# A nanobody against a cold-shock protein

Target, a cold-shock protein from Rubrobacteraceae: MADEPAAAEPEAGPEPGRERGRVKWFDAEKGYGFLVRPTGEDLFVHHSEVEGEASDLGPGGEVEYVVGRNDRGPNARSVRLMQ

Starting nanobody: EVQLVESGGGVVQPGGSLRLSCAASGFTSDLDAMYWYRQAAGIERELIASIIMGVFIQYVDSVKGRFTISRDNSENTMYLQMNSLRAEDTGLYYCARDLLYLDSNGYLKAEDEDYWGQGTLVTVSS

Predicted starting complex, target first:
């Protein structure tokens, strides 16, 4: 007896191409910090990639972002604090 | 052992210029964040400029347009060019460094310790 669930989707995920994680720490004075990815890995973020007020990024805050990469490894881009 | 040594401080008239240097020794990594702080007598130390991984630059508003931070990775030296100096720029100027590294998965991480120089005095005398 196989069912094809028609409707379903409970978990509202992030927008396509974006990932959700949390702020590990962010130092607005120094202009950088780290997020924690869903995988548990730290992800570098510079204030220039933060949409809105970077000073609002406090530890534990939920964020949405794109994972980018440069010569220095993975980093967060277009970081948006979730409410 | 990581050491930071500032130089270039001195006495200058208002409107003058100075260039501070911060030479790092004991390591050759360019994975870092480097900073200039200043401290006037009786005031808390203030971060005034940063350069992160050689490319991400930030200034406090009071120095924007007058000060320029830069980095010479081949000499492991950071600079602060200070123009249009004012009396309120007088103080002890420190450089500081946070070391970053790539972990085994290629992720950038920060060391827990930060490093500081001993400071170089800048006096803007009217």
């Amino acid at each position: 007896m196989a069912d094809e669930p028609a409707a379903a989707e409970p978990e509202a995920g992030p927008e396509p191409g974006r990932e959700r994680g949390r702020v590990k720490w962010f130092d607005a004075e120094k202009g950088y910090g780290f997020l924690v990815r869903p995988t548990g890995e730290d992800l570098f973020v510079h204030h220039s990639e933060v949409e809105g007020e970077a000073s609002d990024l406090g530890p534990g805050g939920e964020v949405e972002y794109v994972v980018g990469r440069n010569d220095r490894g993975p980093n967060a881009r277009s970081v948006r604090l979730m409410q | 052992e990581v050491q930071l040594v500032e130089s270039g401080g001195g006495v200058v008239q208002p409107g003058g210029s100075l260039r501070l240097s911060c030479a790092a020794s004991g390591f050759t990594s360019d994975l870092d964040a480097m900073y200039w702080y200043r401290q006037a007598a009786g005031i808390e130390r203030e971060l005034i400029a940063s350069i992160i991984m050689g490319v991400f630059i930030q200034y406090v508003d009071s120095v924007k347009g007058r000060f320029t931070i830069s980095r010479d990775n081949s000499e492991n030296t950071m600079y602060l060019q200070m123009n249009s100096l004012r009396a309120e720029d007088t103080g002890l100027y420190y450089c500081a460094r946070d070391l970053l590294y790539l972990d085994s998965n290629g992720y950038l991480k920060a060391e827990d310790e930060d490093y500081w120089g001993q400071g170089t005095l800048v006096t803007v005398s009217s």

The site lay mainly on the target's β-strands, where the aromatic side chains of Tyr32, Phe34 and Phe44 were bordered by charged ones: Arg37, Glu41 and Asp42 in strands, Lys30 and Arg72 in loops. The nanobody met this surface with all three of its binding loops, CDR1 to CDR3, and a little of its framework.

All structures and binding changes here were computed by a predictive model, and none was measured. Residues are numbered sequentially along each chain, without an antibody numbering scheme.

## 1. Isoleucine 52 to valine

The binder's Ile52, in CDR2, lay against the target's Tyr32 and Phe44. With valine in its place, the target was predicted to be engaged about as well as by the starting design. Val52 kept both contacts and added the target's His46, suggesting that the extra carbon of isoleucine mattered little. The mutation was not carried forward.

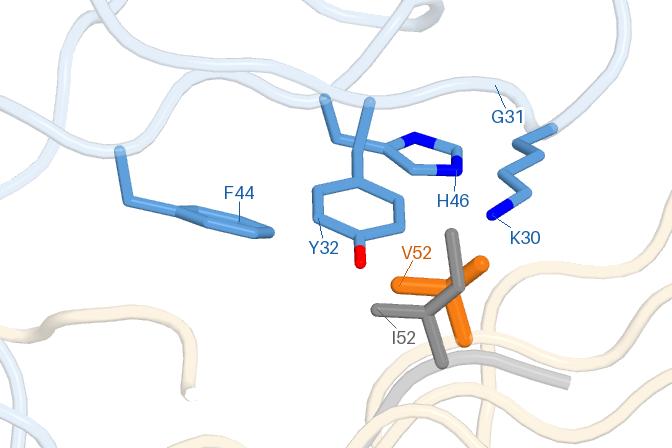
Isoleucine 52 to valine beside Tyr32, Phe44 and His46, with the old side chain gray, the new one orange and target residues blue. These views use one predicted model apiece and draw its polar contacts as dashes; some don't hold up in repeat predictions, and the text doesn't count them.

## 2. Aspartate 98 to leucine

Asp98, in CDR3, formed a salt bridge with the target's Lys30 and a hydrogen bond to its Tyr32. Mutation to leucine was predicted to be highly detrimental to binding, and aspartate stayed. The variant could not be placed on the target with confidence. Leucine is close to aspartate in shape but can make neither polar interaction, which probably accounted for the loss.

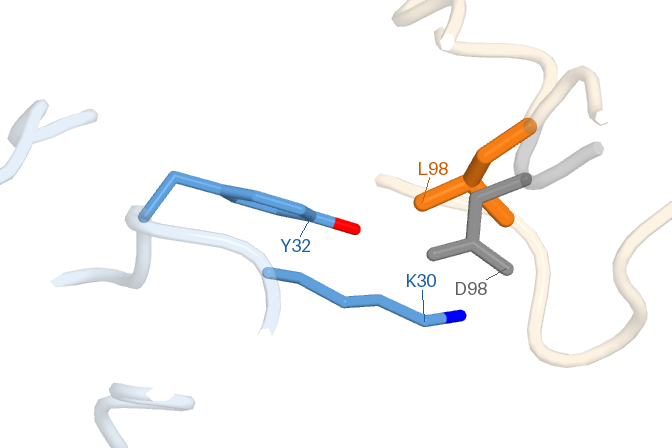
Aspartate 98 to leucine, with the target's Lys30 and Tyr32.

## 3. Leucine 100 to phenylalanine

Leu100, in CDR3, only grazed the target's Tyr32. Predicted binding after mutation to phenylalanine was stronger, and this variant became the best design so far. Phe100 settled against the target's Tyr32 and Phe34, although the binder's Ile52 lost contact with Tyr32. A broad, flat ring probably covered the aromatic patch better than a branched chain could.

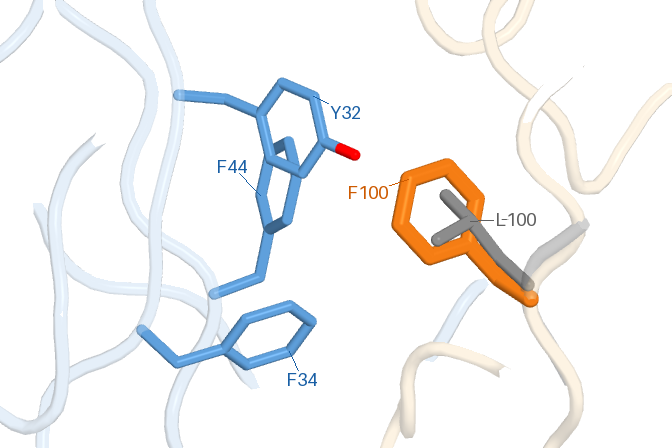
Leucine 100 to phenylalanine, with the target's Tyr32, Phe34 and Phe44.

## 4. Tyrosine 35 to glutamine

Tyr35, in CDR1, rested on the target's Lys30. Judged against the best design so far, the glutamine variant's modelled hold was looser, and it was set aside. Gln35 made no consistent contact, though other binder residues gained packing with the target's Tyr32 and Phe44. The ring may have given the lysine's hydrocarbon stem a support that a flexible amide could not.

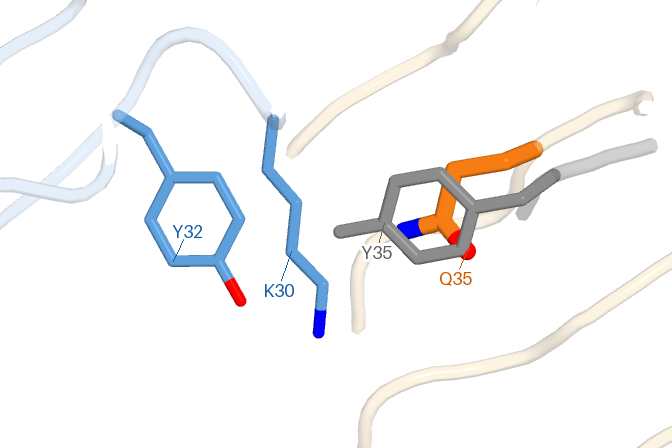
Tyrosine 35 to glutamine, with the target's Lys30 and Tyr32.

## 5. Leucine 108 to tyrosine

Leu108, in CDR3, sat against the target's Phe44. The tyrosine variant was predicted to bind less strongly than the best design so far, so leucine remained. Tyr108 met the target's Phe34 and Arg72 instead, hydrogen-bonding to the arginine's backbone. Amid gains elsewhere, the binder's Ala110 and Leu31 lost their respective contacts with those same residues. The larger side chain seemed to displace useful packing.

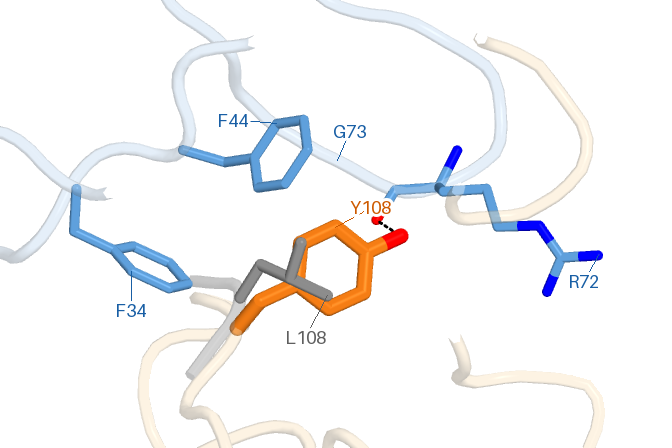
Leucine 108 to tyrosine, with the target's Phe34, Phe44 and Arg72.

## 6. Leucine 31 to glutamine

Leu31, in CDR1, leaned on the target's Arg72. With glutamine there, predicted affinity went down, and the mutation was dropped. Gln31 scarcely reached the arginine, while CDR3 gained contacts with the target's Leu43 and Phe44. Arginine offers a hydrocarbon stem as well as a charge, and leucine probably suited that surface better.

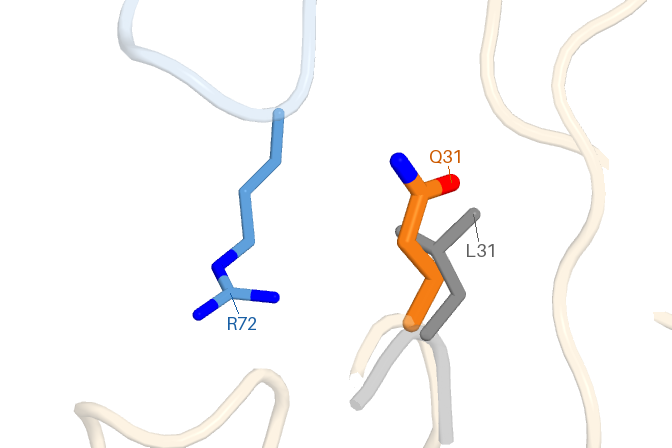
Leucine 31 to glutamine, with the target's Arg72.

## 7. Phenylalanine 100 to tyrosine

The binder's Phe100 lay on the target's Tyr32 and Phe34. With tyrosine in place, predicted engagement was worse than for the best design so far, which kept phenylalanine. Tyr100 preserved both contacts and hydrogen-bonded to Tyr32, as did the binder's Tyr35, but the binder's Ala110 came away from Phe34. Accommodating a hydroxyl in this patch may have cost more than the new bonds returned.

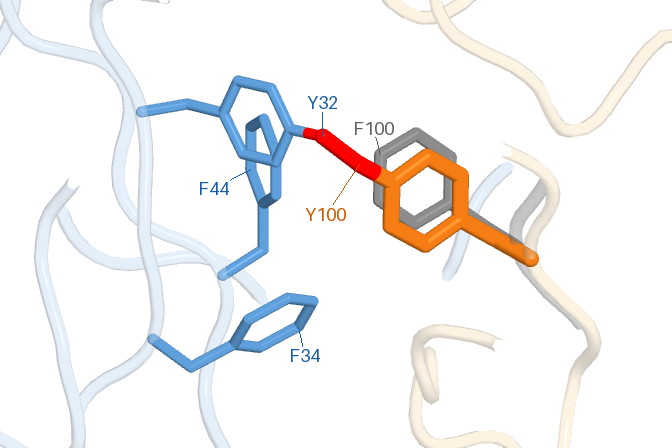
Phenylalanine 100 to tyrosine, with the target's Tyr32, Phe34 and Phe44.

## 8. Alanine 33 to tyrosine

Ala33, in CDR1, made only glancing contact with the target's Tyr32. Relative to the best design so far, tyrosine was predicted to be severely detrimental, and it was not kept. No reliable binding arrangement emerged. A plausible reading was that the position had room for a methyl group but not for a ring.

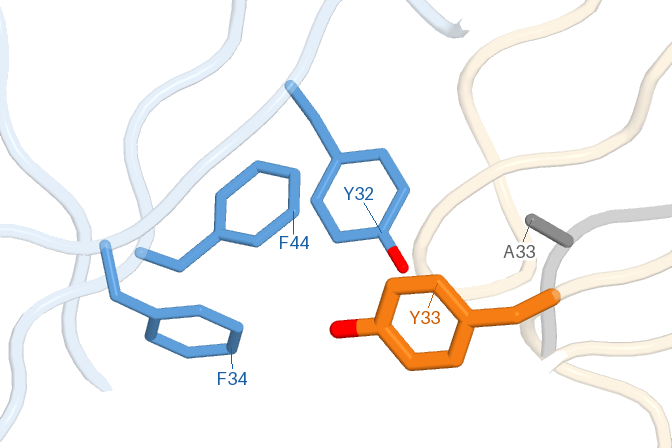
Alanine 33 to tyrosine, with the target's Tyr32, Phe34 and Phe44.

## 9. Tyrosine 107 to proline

Tyr107, in CDR3, hydrogen-bonded to the target's Arg37 and nestled against its Arg37, Glu41 and Pro74. Computed binding after mutation to proline was far weaker, so tyrosine stayed. The variant's position on the target was uncertain. Proline lacks tyrosine's reach and hydroxyl, and its restricted backbone may also have reshaped the loop.

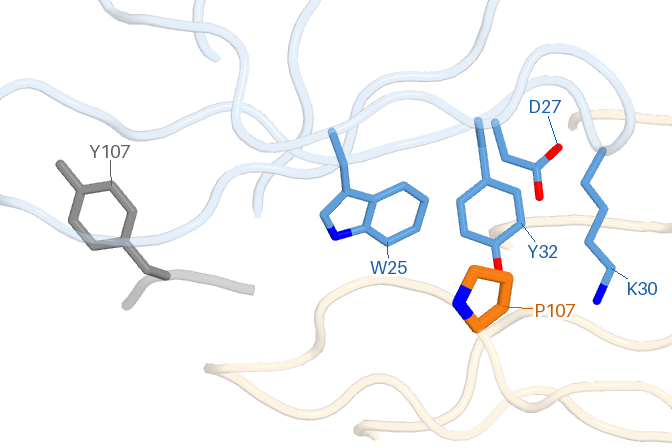
Tyrosine 107 to proline, with the earlier binder overlaid on the new pose and the target's Trp25, Asp27, Lys30 and Tyr32 drawn.

## 10. Lysine 109 to glutamine

Lys109, in CDR3, lay against the target's Asp42 and formed a salt bridge with it. The glutamine variant's predicted hold was firmer, making it the best design so far. Gln109 merely brushed the target's Phe34 and Asp42, and framework Leu47 gained contact with the target's Lys30. These contacts did not readily explain the gain. Perhaps the salt bridge had not repaid the cost of stripping water from its charges.

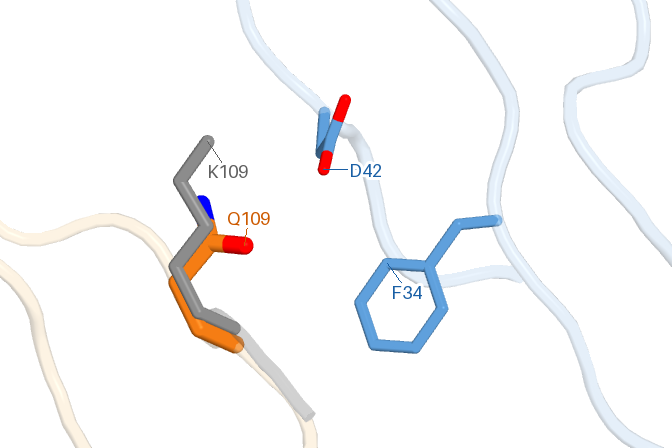
Lysine 109 to glutamine, with the target's Phe34 and Asp42.

## 11. Aspartate 98 to leucine

In the binder carrying Phe100 and Gln109, Asp98 still paired with the target's Lys30 and hydrogen-bonded to its Tyr32. The leucine variant was predicted to bind far less strongly and was discarded. As in variant 2, the complex could not be modelled with confidence. The improvements elsewhere had apparently not made these polar interactions dispensable.

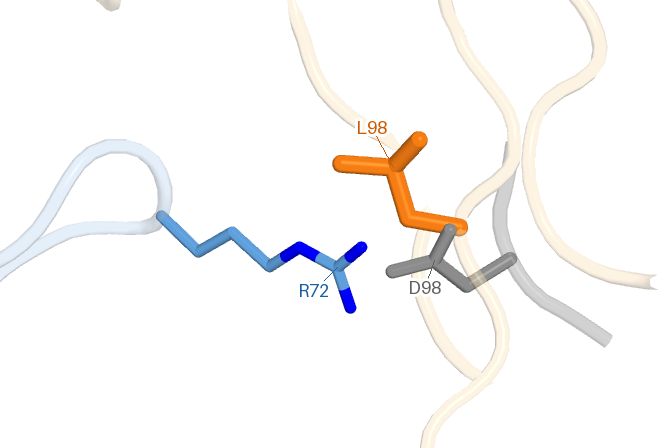
Aspartate 98 to leucine, with the earlier binder overlaid on the new pose and the target's Arg72 drawn.

## 12. Tyrosine 107 to histidine

The binder's Tyr107 spanned the target's Arg37, Glu41 and Pro74, with a hydrogen bond to the arginine. On mutation to histidine, expected affinity fell sharply, and tyrosine was retained. His107 touched only Glu41, although CDR2 gained packing on the target's Phe44. Since histidine imposes none of proline's backbone restriction, the two variants together pointed to tyrosine's size and hydroxyl as the important features.

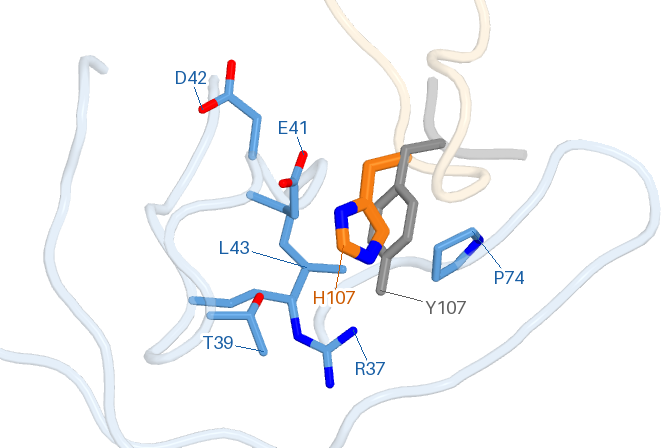
Tyrosine 107 to histidine, with target residues including Arg37, Glu41 and Pro74.

## 13. Methionine 53 to glutamine

Met53, in CDR2, rested against the target's Arg72 and bonded to it through its own backbone. With glutamine in place, the target was predicted to be engaged less well, and the variant was set aside. Gln53 kept both interactions and reached the target's Phe44, while the binder's Phe100 lost the target's Phe34. A polar amide was probably a poor partner for the nonpolar ring of Phe44.

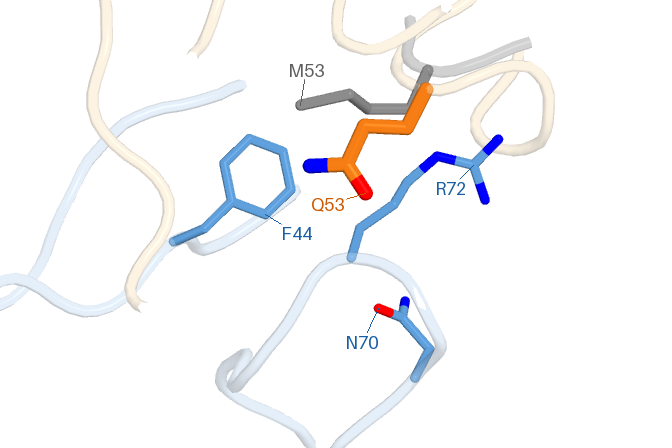
Methionine 53 to glutamine, with the target's Phe44, Asn70 and Arg72.

## 14. Phenylalanine 100 to methionine

The binder's Phe100 by now touched the target's Tyr32, Phe34 and Phe44. Methionine was predicted to be detrimental relative to the best design so far and was not adopted. Met100 kept Tyr32 and Phe44 but missed Phe34, and the binder's Tyr107 lost its packing with the target's Arg37. As with leucine, nonpolar character alone seemed no substitute for the ring.

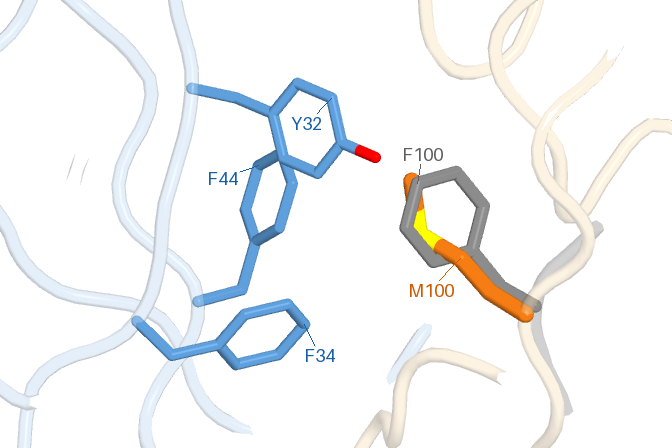
Phenylalanine 100 to methionine, with the target's Tyr32, Phe34 and Phe44.

## 15. Methionine 53 to leucine

The binder's Met53 engaged the target's Arg72 by packing and a backbone hydrogen bond. Modelled binding after mutation to leucine was stronger, and this became the best design so far. Leu53 exchanged Arg72 for the target's Phe44, and framework Leu47 lost the target's Lys30. Glutamine had also reached Phe44, so the benefit probably came from meeting that ring with a compact, nonpolar side chain.

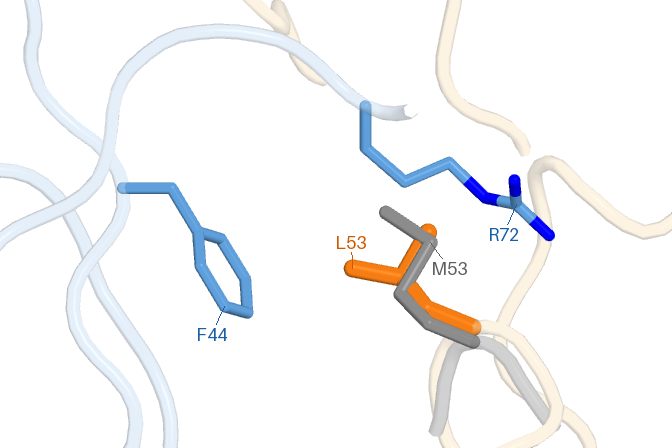
Methionine 53 to leucine, with the target's Phe44 and Arg72.

## 16. Aspartate 98 to phenylalanine

The binder's Asp98 retained its polar links to the target's Lys30 and Tyr32. Judged against the best design so far, the phenylalanine variant's predicted hold was looser, and aspartate stayed. Phe98 lost both links but lay against Lys30, whose backbone gained a hydrogen bond from the binder's Tyr35. This partial compensation may explain why the penalty was milder than with leucine, though the surrounding design also differed.

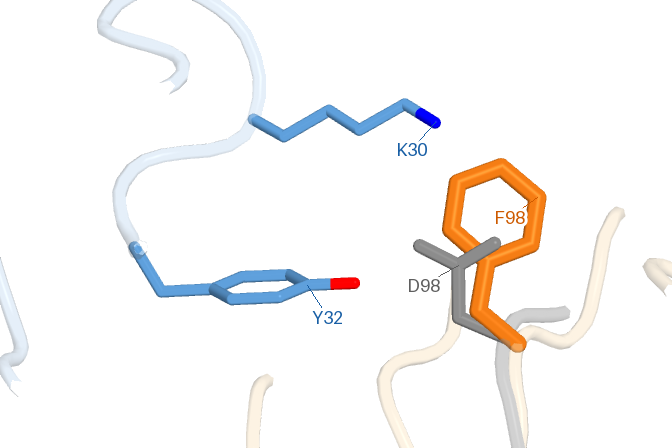
Aspartate 98 to phenylalanine, with the target's Lys30 and Tyr32.

## 17. Aspartate 114 to glutamate

Asp114, in CDR3, was just within reach of the target's Lys30. The glutamate variant was predicted to bind about as strongly as the best design so far and was not carried forward. The longer Glu114 formed a salt bridge with Lys30. That lysine already had a partner in the binder's Asp98, so another acid may have had little to add.

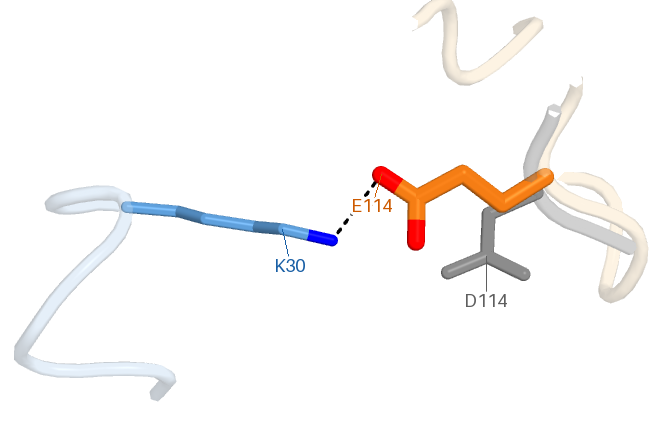
Aspartate 114 to glutamate, with the target's Lys30.

## 18. Leucine 102 to asparagine

Leu102, in CDR3, lay along the target's Arg72. With asparagine there, predicted affinity held roughly steady, and leucine was kept. Asn102 hydrogen-bonded to the arginine's backbone instead, apparently trading packing for a polar interaction of similar worth.

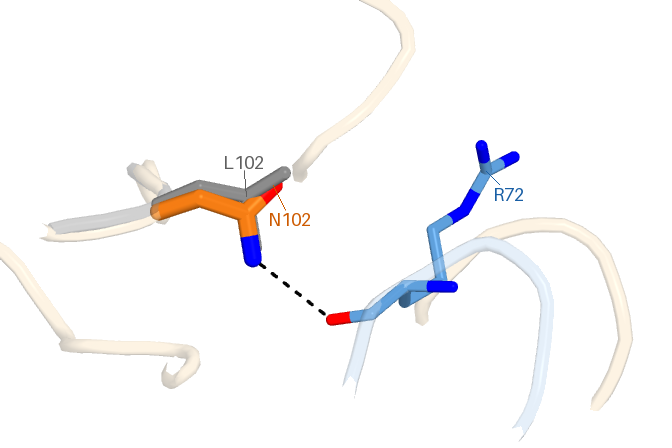
Leucine 102 to asparagine, with the target's Arg72.

## The best design overall

Final nanobody: EVQLVESGGGVVQPGGSLRLSCAASGFTSDLDAMYWYRQAAGIERELIASIILGVFIQYVDSVKGRFTISRDNSENTMYLQMNSLRAEDTGLYYCARDLFYLDSNGYLQAEDEDYWGQGTLVTVSS

Variant 15 ranked highest, combining leucine 100 to phenylalanine, lysine 109 to glutamine and methionine 53 to leucine. It was predicted to bind far better than the starting design, and its interface was modelled with moderate confidence.

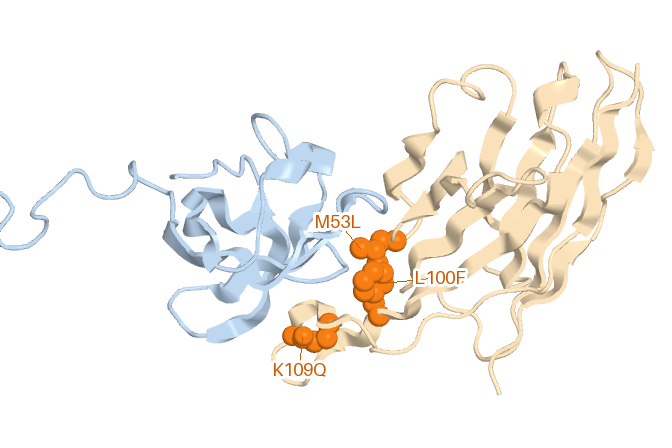
The final complex, with the target pale blue, the binder pale orange and side chains that differ from the start as orange spheres.

## What this target wants from a binder

The predictions favored nonpolar cover for the target's Tyr32, Phe34 and Phe44. At binder position 100, phenylalanine reached all of these rings and outranked leucine, methionine and tyrosine. Leucines at binder positions 53 and 108 suited Phe44.

Around that patch, the predictions favored aspartate at 98 for the target's Lys30 and Tyr32, and tyrosine at 107 for its Arg37, Glu41 and Pro74. The binder's Tyr35 and Leu31 added packing against the target's Lys30 and Arg72, respectively. Binder positions 52, 102 and 114 each tolerated the one alternative tried.

The predictions disfavored glutamine at the packing positions 31, 35 and 53, a bulky tyrosine at 33 or 108, and every tested replacement at 98 and 107. Extra polar bonds were an unreliable guide: a new salt bridge at 114 left predicted binding about the same, and at 109 neutral glutamine was favored over a salt-bridged lysine.